# Nanobody substitutions against a YceI-like protein

The target is a lipid/polyisoprenoid-binding YceI-like domain-containing protein from Burkholderiales.

Target sequence: MKTAAFFIAALSLCGLAQAEPATYTIEPTHTFVTYEISHFGTSTNRGRFDKKEGTVQLDKAAKTGKVEISFDIASVNTGVPGMNKHLQGDDFFSSDKFPTAKFVGDKFSFNGDKVSEVQGQLTLKDKTAPVTLKATNFNCYQSPMLKREVCGGDFEAVIDRTQWGIDYGLAYGFPKNVKLIIQVEAIKQ

Starting nanobody, numbered sequentially along the chain: QVQLVESGGGLVQPGGSLRLSCAASGFTFREYFMSWVRQAPGEGFEWVSSISKDGNTFDGDSAKGRFTTSRDDAKNTLYLQMSNLQPEDTGVYYCATVEDDGWFGGKESWGQGTQVTVSS

Modelled complex:
């Protein structure tokens, strides 16, 4: 009798922790998008966007979610100042006209309690096209420093840059396909 | 003034071969990196191949094993030898050149293109 009551109470506490949808705020020191593009099949050029903001809504019980994240194009960082300037120009992002890139994801897939895939729309410059982010890792933990839950993971995608009208460099042996390597962490509000 | 004029396109059956040429003028051809780029109907541009001034070739996925890029610096001419052509190779083929490695805003120069059609 007393042993059965103890197990019921423990199961009830675990169930309640998983039932509520929650909003998470993007944590900017552990969230980055890095692109990779081959140069003549010889080396890989990389750049990332240092400034970003966004939110994630996650309902673990319903296995649904929504993400909106924006990246400041002027924050592009390749380690090469001339390339950073060129990427912001009219050959690429035209950051004076289109200062942000935005991803809106509203179809989350789960493997158990872990996000496995996010389908959404990427807006670069004046064009919006579908992108699917595939998780290579996902985890949630209770931060002892913040005393809040943190969720996040690693995601990948391959995009065709010509879908956004970014055609420059095809004559330089830069292919149309660009790999995105995504690190994300978000803090429960 | 950079000028690039492609020729040698045409209609060919699947499995056939074509040799494209690009006549170059208005610059010191032997000092320039040269490329072939194509565009299928309704598609974006796709890099086909490139050749350095030293004759080293670099092939895109579409060119591997089927296309050979060469140059004749004495004639200021770039070539693309295409073999085993398939319907997905249909498109306009452009000759292009650039002054640098593509990251300082150097102007790309492109020819008008030559049509390649692969159909039965």
């Amino acid at each position: 009798m007393k042993t059965a009551a103890f197990f019921i109470a423990a199961l009830s506490l675990c169930g309640l922790a998983q039932a509520e949808p929650a909003t998470y705020t993007i944590e900017p020191t552990h969230t980055f998008v890095t692109y990779e593009i081959s140069h003549f099949g010889t080396s890989t050029n990389r750049g990332r966007f240092d400034k970003k903001e966004g939110t994630v809504q996650l309902d673990k019980a319903a296995k649904t979610g929504k993400v909106e994240i924006s990246f400041d194009i002027a924050s592009v960082n390749t380690g090469v100042p001339g390339m950073n300037k060129h990427l912001q120009g009219d050959d690429f992002f035209s950051s004076d006209k289109f200062p942000t890139a935005k991803f809106v994801g509203d179809k989350f897939s789960f493997n158990g309690d872990k996000v496995s895939e996010v389908q959404g729309q990427l807006t670069l410059k004046d064009k919006t096209a579908p992108v699917t982010l595939k998780a290579t890792n996902f985890n949630c933990y209770q931060s002892p420093m913040l005393k809040r839950e943190v969720c996040g993971g690693d995601f990948e995608a391959v995009i065709d840059r010509t879908q956004w009208g970014i055609d420059y460099g095809l004559a330089y042996g830069f292919p149309k396909n660009v790999k995105l390597i995504i690190q994300v962490e978000a803090i429960k509000q | 003034q950079v000028q690039l004029v492609e020729s040698g396109g045409g209609l060919v059956q699947p499995g056939g071969s074509l040799r494209l040429s690009c006549a170059a003028s208005g610059f010191t051809f032997r000092e320039y990196f040269m490329s072939w780029v194509r565009q299928a109907p309704g598609e974006g541009f796709e890099w086909v191949s490139s050749i350095s001034k030293d004759g080293n070739t670099f092939d895109g996925d579409s060119a591997k094993g089927r296309f050979t890029t060469s140059r004749d610096d004495a004639k200021n001419t770039l070539y693309l030898q295409m073999s085993n052509l398939q319907p997905e190779d249909t498109g306009v083929y452009y000759c292009a050149t650039v002054e640098d490695d593509g990251w300082f805003g150097g102007k790309e120069s492109w020819g008008q293109g030559t049509q390649v059609t692969v159909s039965s």

All structures and binding outcomes here are computed by a model, and none is measured.

## Variant 1: valine 98 to phenylalanine

How does this CDR3 substitution rate as a change to binding?

Result: Harmful, by prediction. Neither the starting design nor the variant has a reliably placed complex, so contacts cannot explain the decline. The starting design remains the current lead.

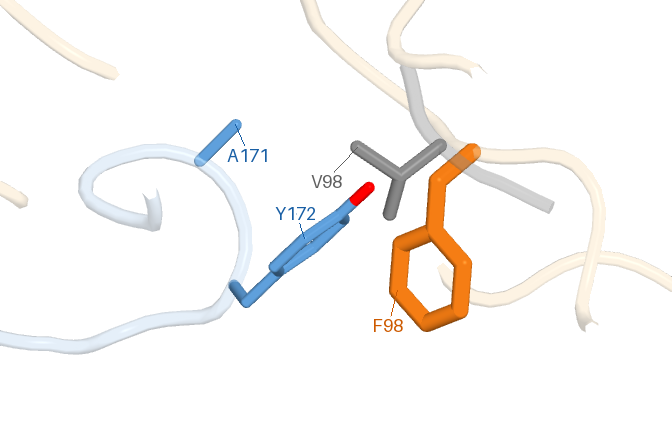
Valine 98 to phenylalanine near target Ala171 and Tyr172, with the old side chain gray, the new one orange and target residues blue. Here and below, any dashes link polar atoms that lie close in one sampled model; only those that persist from model to model count as bonds in the text.

## Variant 2: alanine 96 to phenylalanine, glycine 105 to arginine

Would the nanobody bind better or worse after these CDR3 substitutions?

Result: Worse, the model suggests. Both add bulk and arginine adds charge, but docking stays uncertain and neither can be singled out. Both are dropped.

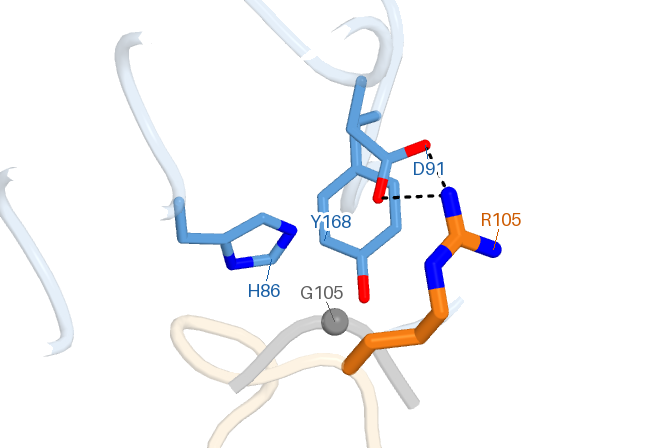
Glycine 105 to arginine, with target His86, Asp91 and Tyr168.

## Variant 3: serine 52 to phenylalanine, phenylalanine 104 to tyrosine

Does this pair reduce affinity for the target?

Result: No, predicted affinity rises greatly. A well-defined complex appears. Phe52 in CDR2 rests against the target's loop residue Phe40, while Tyr104 in CDR3 lies against Gly82 and Met83 of a target helix. Aromatic rings plausibly suit both nonpolar patches, though the credit cannot be divided. This variant becomes the current lead.

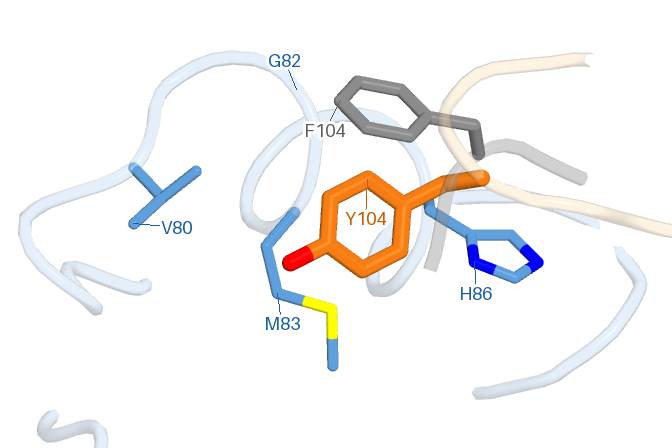
Phenylalanine 104 to tyrosine, with target Val80, Gly82, Met83 and His86.

## Variant 4: glycine 106 to leucine

Does this CDR3 substitution weaken or strengthen binding?

Result: It sharply weakens predicted binding. In the current lead, Gly106 makes a backbone hydrogen bond to target Tyr168; with leucine, the nanobody has no dependable placement. That close approach may require glycine's small size or flexibility, and glycine stays.

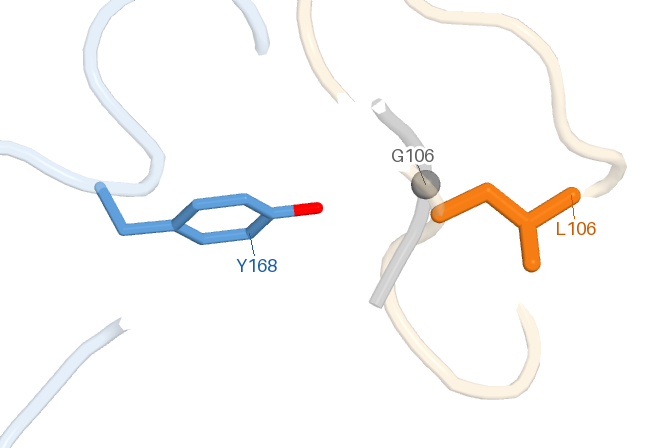
Glycine 106 to leucine, with target Tyr168.

## Variant 5: serine 35 to aspartate, serine 50 to phenylalanine

How do these substitutions in CDR1 and CDR2 rate for binding?

Result: Very harmful, by prediction. Binder Ser35 sits against target Ala171 and hydrogen-bonds to its backbone, while binder Ser50 grazes target Gly173. The variant no longer docks convincingly. A buried charge at 35 or a crowded ring at 50 could each be responsible. Both serines stay.

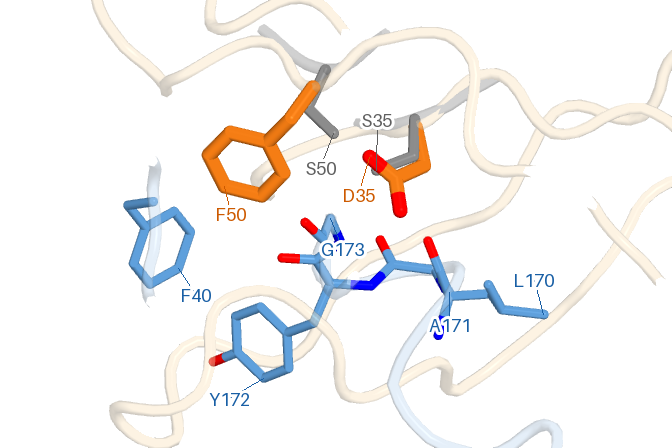
Serine 35 to aspartate and serine 50 to phenylalanine, laid onto the earlier design's pose, with target Phe40 and Leu170 through Gly173.

## Variant 6: phenylalanine 52 to tyrosine

Would the nanobody bind better or worse with this CDR2 substitution?

Result: Far worse, according to the model. Binder Phe52 leans on target Phe40, and adding just a hydroxyl leaves the whole complex uncertain. Perhaps the polar group lacks room or a partner beside that ring. Phe52 is kept.

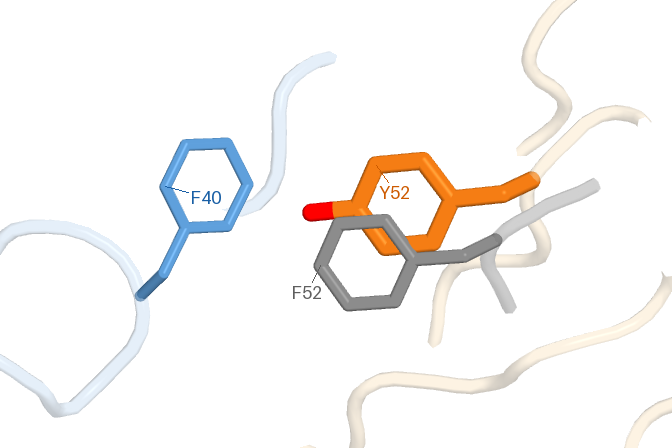
Phenylalanine 52 to tyrosine, with target Phe40.

## Variant 7: phenylalanine 58 to leucine, tyrosine 104 to methionine

Do these substitutions in CDR2 and CDR3 reduce affinity?

Result: Yes, predicted affinity falls steeply. Leu58 keeps contact with target Phe40 but loses Gly41. Met104 gives up target Gly82 and Met83 and only brushes His86. Binder Trp103 picks up Met83, but framework Trp47 loses target Leu170. Flat rings may cover these surfaces better than aliphatic chains, though the two effects are not separated. Neither substitution is kept.

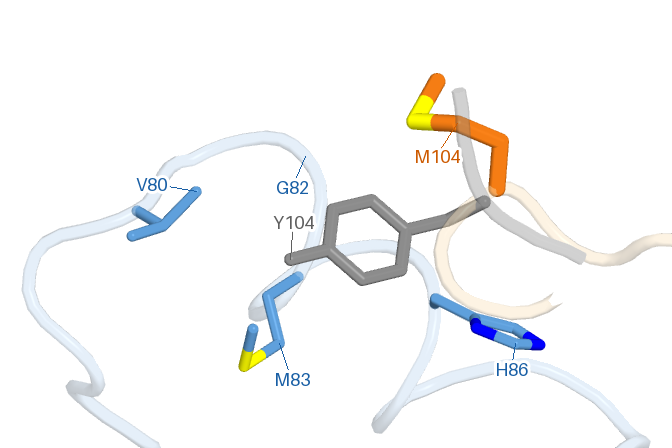
Tyrosine 104 to methionine, with target Val80, Gly82, Met83 and His86.

## Variant 8: valine 98 to serine, glycine 105 to tyrosine

Does this CDR3 pair weaken or strengthen binding?

Result: It greatly weakens modelled binding. Val98 contacts target Ala171 and Tyr172, whereas serine retains only Tyr172. Gly105 merely skims target His86 and Tyr168; tyrosine there lies against Tyr168 and Phe174 and makes a backbone hydrogen bond to Tyr168. Binder Trp103 also reaches target Val80. These gains may not repay the lost nonpolar fit at 98, or the new ring may strain CDR3. The current lead stands.

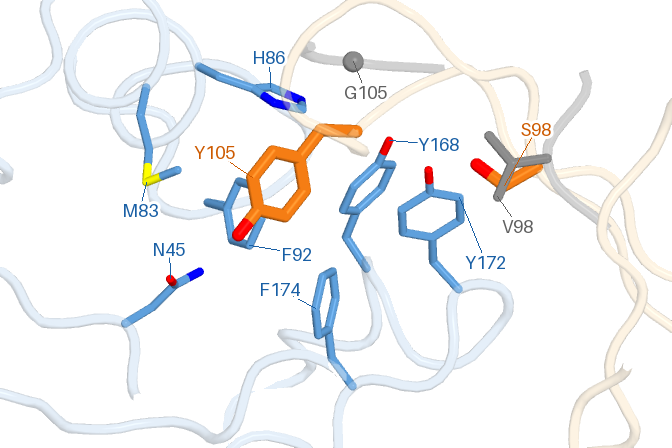
Glycine 105 to tyrosine and valine 98 to serine, with target residues including His86, Tyr168, Tyr172 and Phe174.

## Variant 9: tryptophan 103 to glutamate

How does this CDR3 substitution rate as a change to binding?

Result: Beneficial, by prediction. Neither residue holds a consistent contact with the target, so contacts do not explain the gain. One possibility is that a charged side chain suits an exposed position better than a large hydrophobic ring. Glu103 joins the current lead.

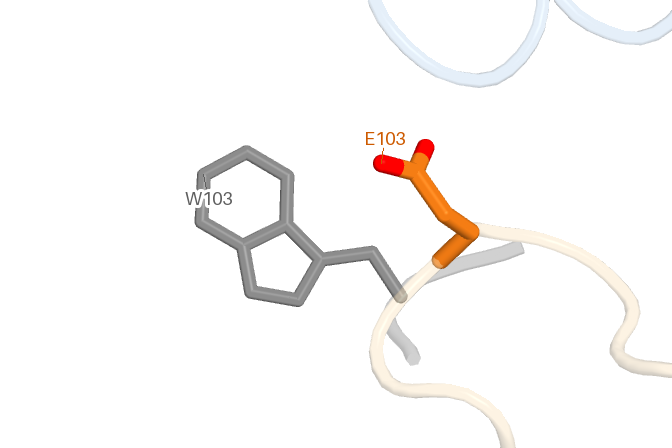
Tryptophan 103 to glutamate, with no target residue close enough to be drawn.

## Variant 10: threonine 97 to glutamine

Would the nanobody bind better or worse after this CDR3 substitution?

Result: Much worse, the model indicates. Thr97 lightly touches target Ala171, while glutamine has no lasting contact. Elsewhere, binder Phe58 trades target Gly41 for Gly173, and binder Tyr104 loses His86. New hydrogen bonds link the binder's Gly102 backbone to target Tyr168 and its Glu103 to target His39. Such scattered shifts suggest that threonine helps position CDR3, and it is retained.

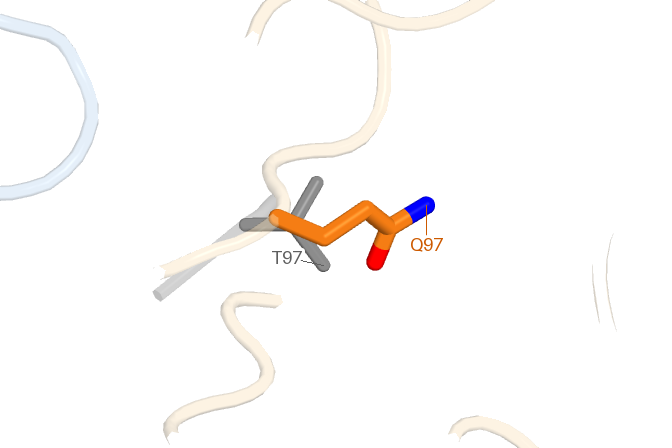
Threonine 97 to glutamine, with no target residue close enough to be drawn.

## Variant 11: glutamate 108 to leucine

Does this CDR3 substitution reduce affinity?

Result: Yes, computed affinity drops sharply. Glu108 lies along target Tyr168 and Ala171 and hydrogen-bonds to the backbone of Gly169. Leucine's side chain cannot make that bond, which may be why the variant finds no reliable binding position. Glu108 stays.

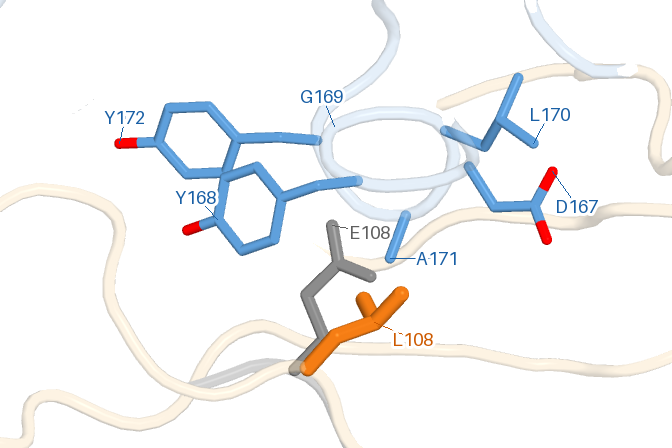
Glutamate 108 to leucine, laid onto the earlier design's pose, with target Asp167 through Tyr172.

## Variant 12: tyrosine 104 to valine, glutamate 108 to methionine

Do these CDR3 substitutions weaken or strengthen binding?

Result: They severely weaken predicted binding. In the current lead, Tyr104 spans target Val80, Gly82, Met83 and His86, a surface valine is probably too short to cover. Methionine, like leucine, lacks the carboxylate that Glu108 offers to target Gly169. Either change could account for the now uncertain docking, and both are discarded.

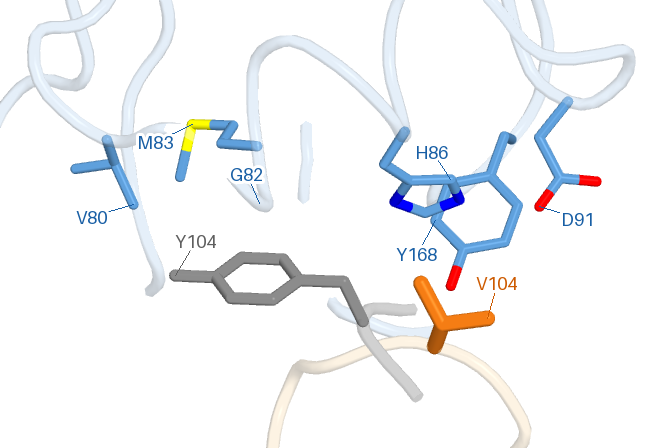
Tyrosine 104 to valine, with target residues including Val80, Gly82, Met83 and His86.

## Variant 13: valine 98 to methionine

How does this CDR3 substitution rate for binding?

Result: Strongly harmful, by prediction. Methionine keeps target Tyr172 and reaches Tyr168 but loses Ala171, as serine does. With phenylalanine also unfavorable in the starting design, the likely preference is for valine's compact, branched shape, beyond hydrophobicity alone. Val98 remains.

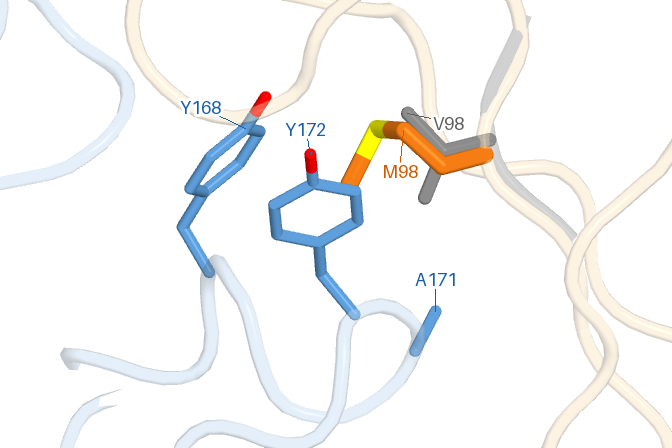
Valine 98 to methionine, with target Tyr168, Ala171 and Tyr172.

## Variant 14: glycine 105 to isoleucine

Would the nanobody bind better or worse with this CDR3 substitution?

Result: Worse, as modelled. Isoleucine makes fuller contact with target His86 and Tyr168 than glycine does, but neighboring binder Tyr104 loses His86. A side chain here may disturb the loop, which would also fit the arginine and tyrosine variants, although those carry second substitutions. Gly105 is kept.

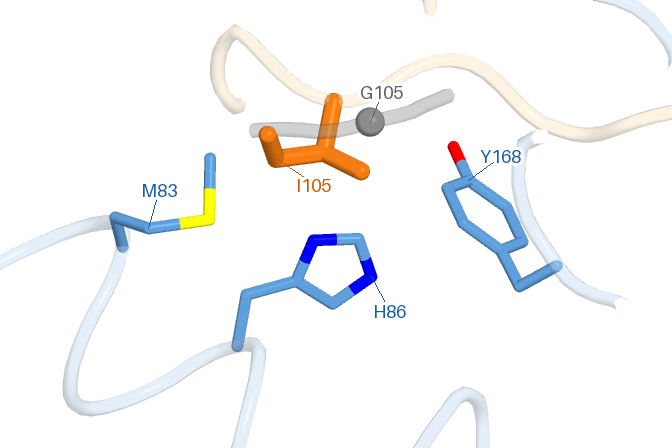
Glycine 105 to isoleucine, with target Met83, His86 and Tyr168.

## Variant 15: phenylalanine 33 to leucine, phenylalanine 58 to tyrosine

Do these substitutions in CDR1 and CDR2 reduce affinity?

Result: No, predicted affinity increases. Leu33 preserves the contacts with target Phe40 and Tyr172. Tyr58 keeps target Phe40 and Gly41, adds Gly173, and hydrogen-bonds to Ser38 and the Gly41 backbone. Binder Trp47 gains target Pro175, and binder Glu103 touches and hydrogen-bonds to His39, though Tyr104 loses His86. The new hydroxyl is a plausible contributor, but neither substitution is tested alone. Both enter the current lead.

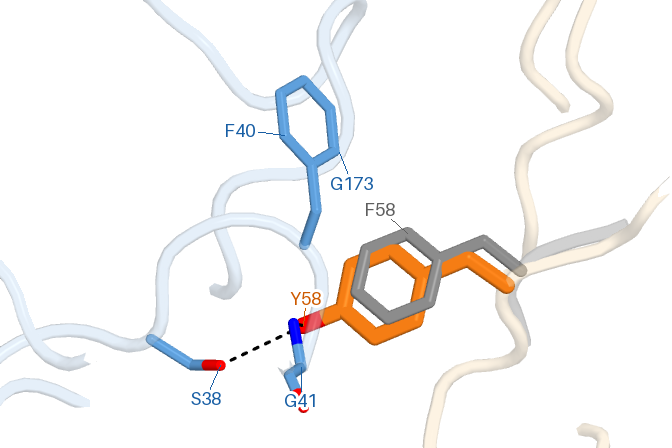
Phenylalanine 58 to tyrosine, with target Ser38, Phe40, Gly41 and Gly173.

## The final design

Variant 15 is the best overall, carrying Leu33, Phe52, Tyr58, Glu103 and Tyr104. It is predicted to bind far better than the starting design, with a confidently modelled interface.

Final sequence: QVQLVESGGGLVQPGGSLRLSCAASGFTFREYLMSWVRQAPGEGFEWVSSIFKDGNTYDGDSAKGRFTTSRDDAKNTLYLQMSNLQPEDTGVYYCATVEDDGEYGGKESWGQGTQVTVSS

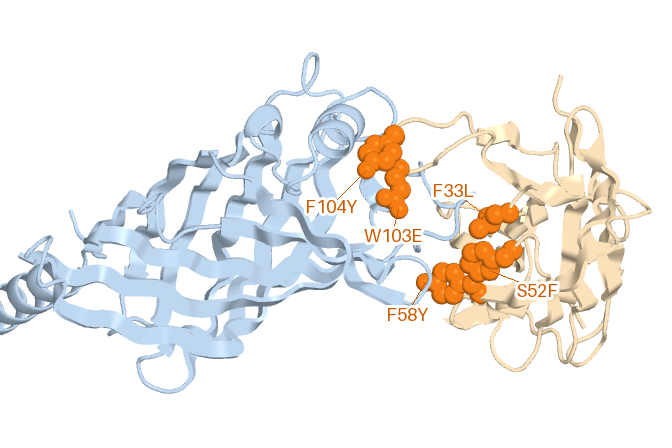
The whole final complex, with the target pale blue, the binder pale orange and side chains that differ from the start as orange spheres.

## What this target wants from a binder

Along the target loop from Tyr168 to Lys176, the predictions favor a close fit with hydrogen bonds to the backbone. Binder Ser35 bonds to Ala171, Glu108 to Gly169, and the Gly106 backbone to Tyr168. Compact Ala96 and Val98 meet target Ala171, while framework Val37, Glu46, Trp47 and Trp110 line the same loop.

Around target Phe40, they favor nonpolar cover from binder Leu33, Phe52 and Tyr58. A ring hydroxyl appears welcome at 58, where it finds partners, but is disfavored at 52.

At target Val80, Gly82 and Met83, they favor the broad ring of binder Tyr104. Beside it, Glu103 bonds to target His39, and the backbones of Glu103 and Gly105 bond to target His86.

The predictions argue against enlarging binder Gly105 or Gly106, making position 108 hydrophobic, or replacing Thr97 or Val98. Losing the rings at 58 and 104, or adding charge at 35 and bulk at 50, also fares poorly, though only paired substitutions show this. Extra contacts alone do not make a better predicted binder when they cost the existing fit.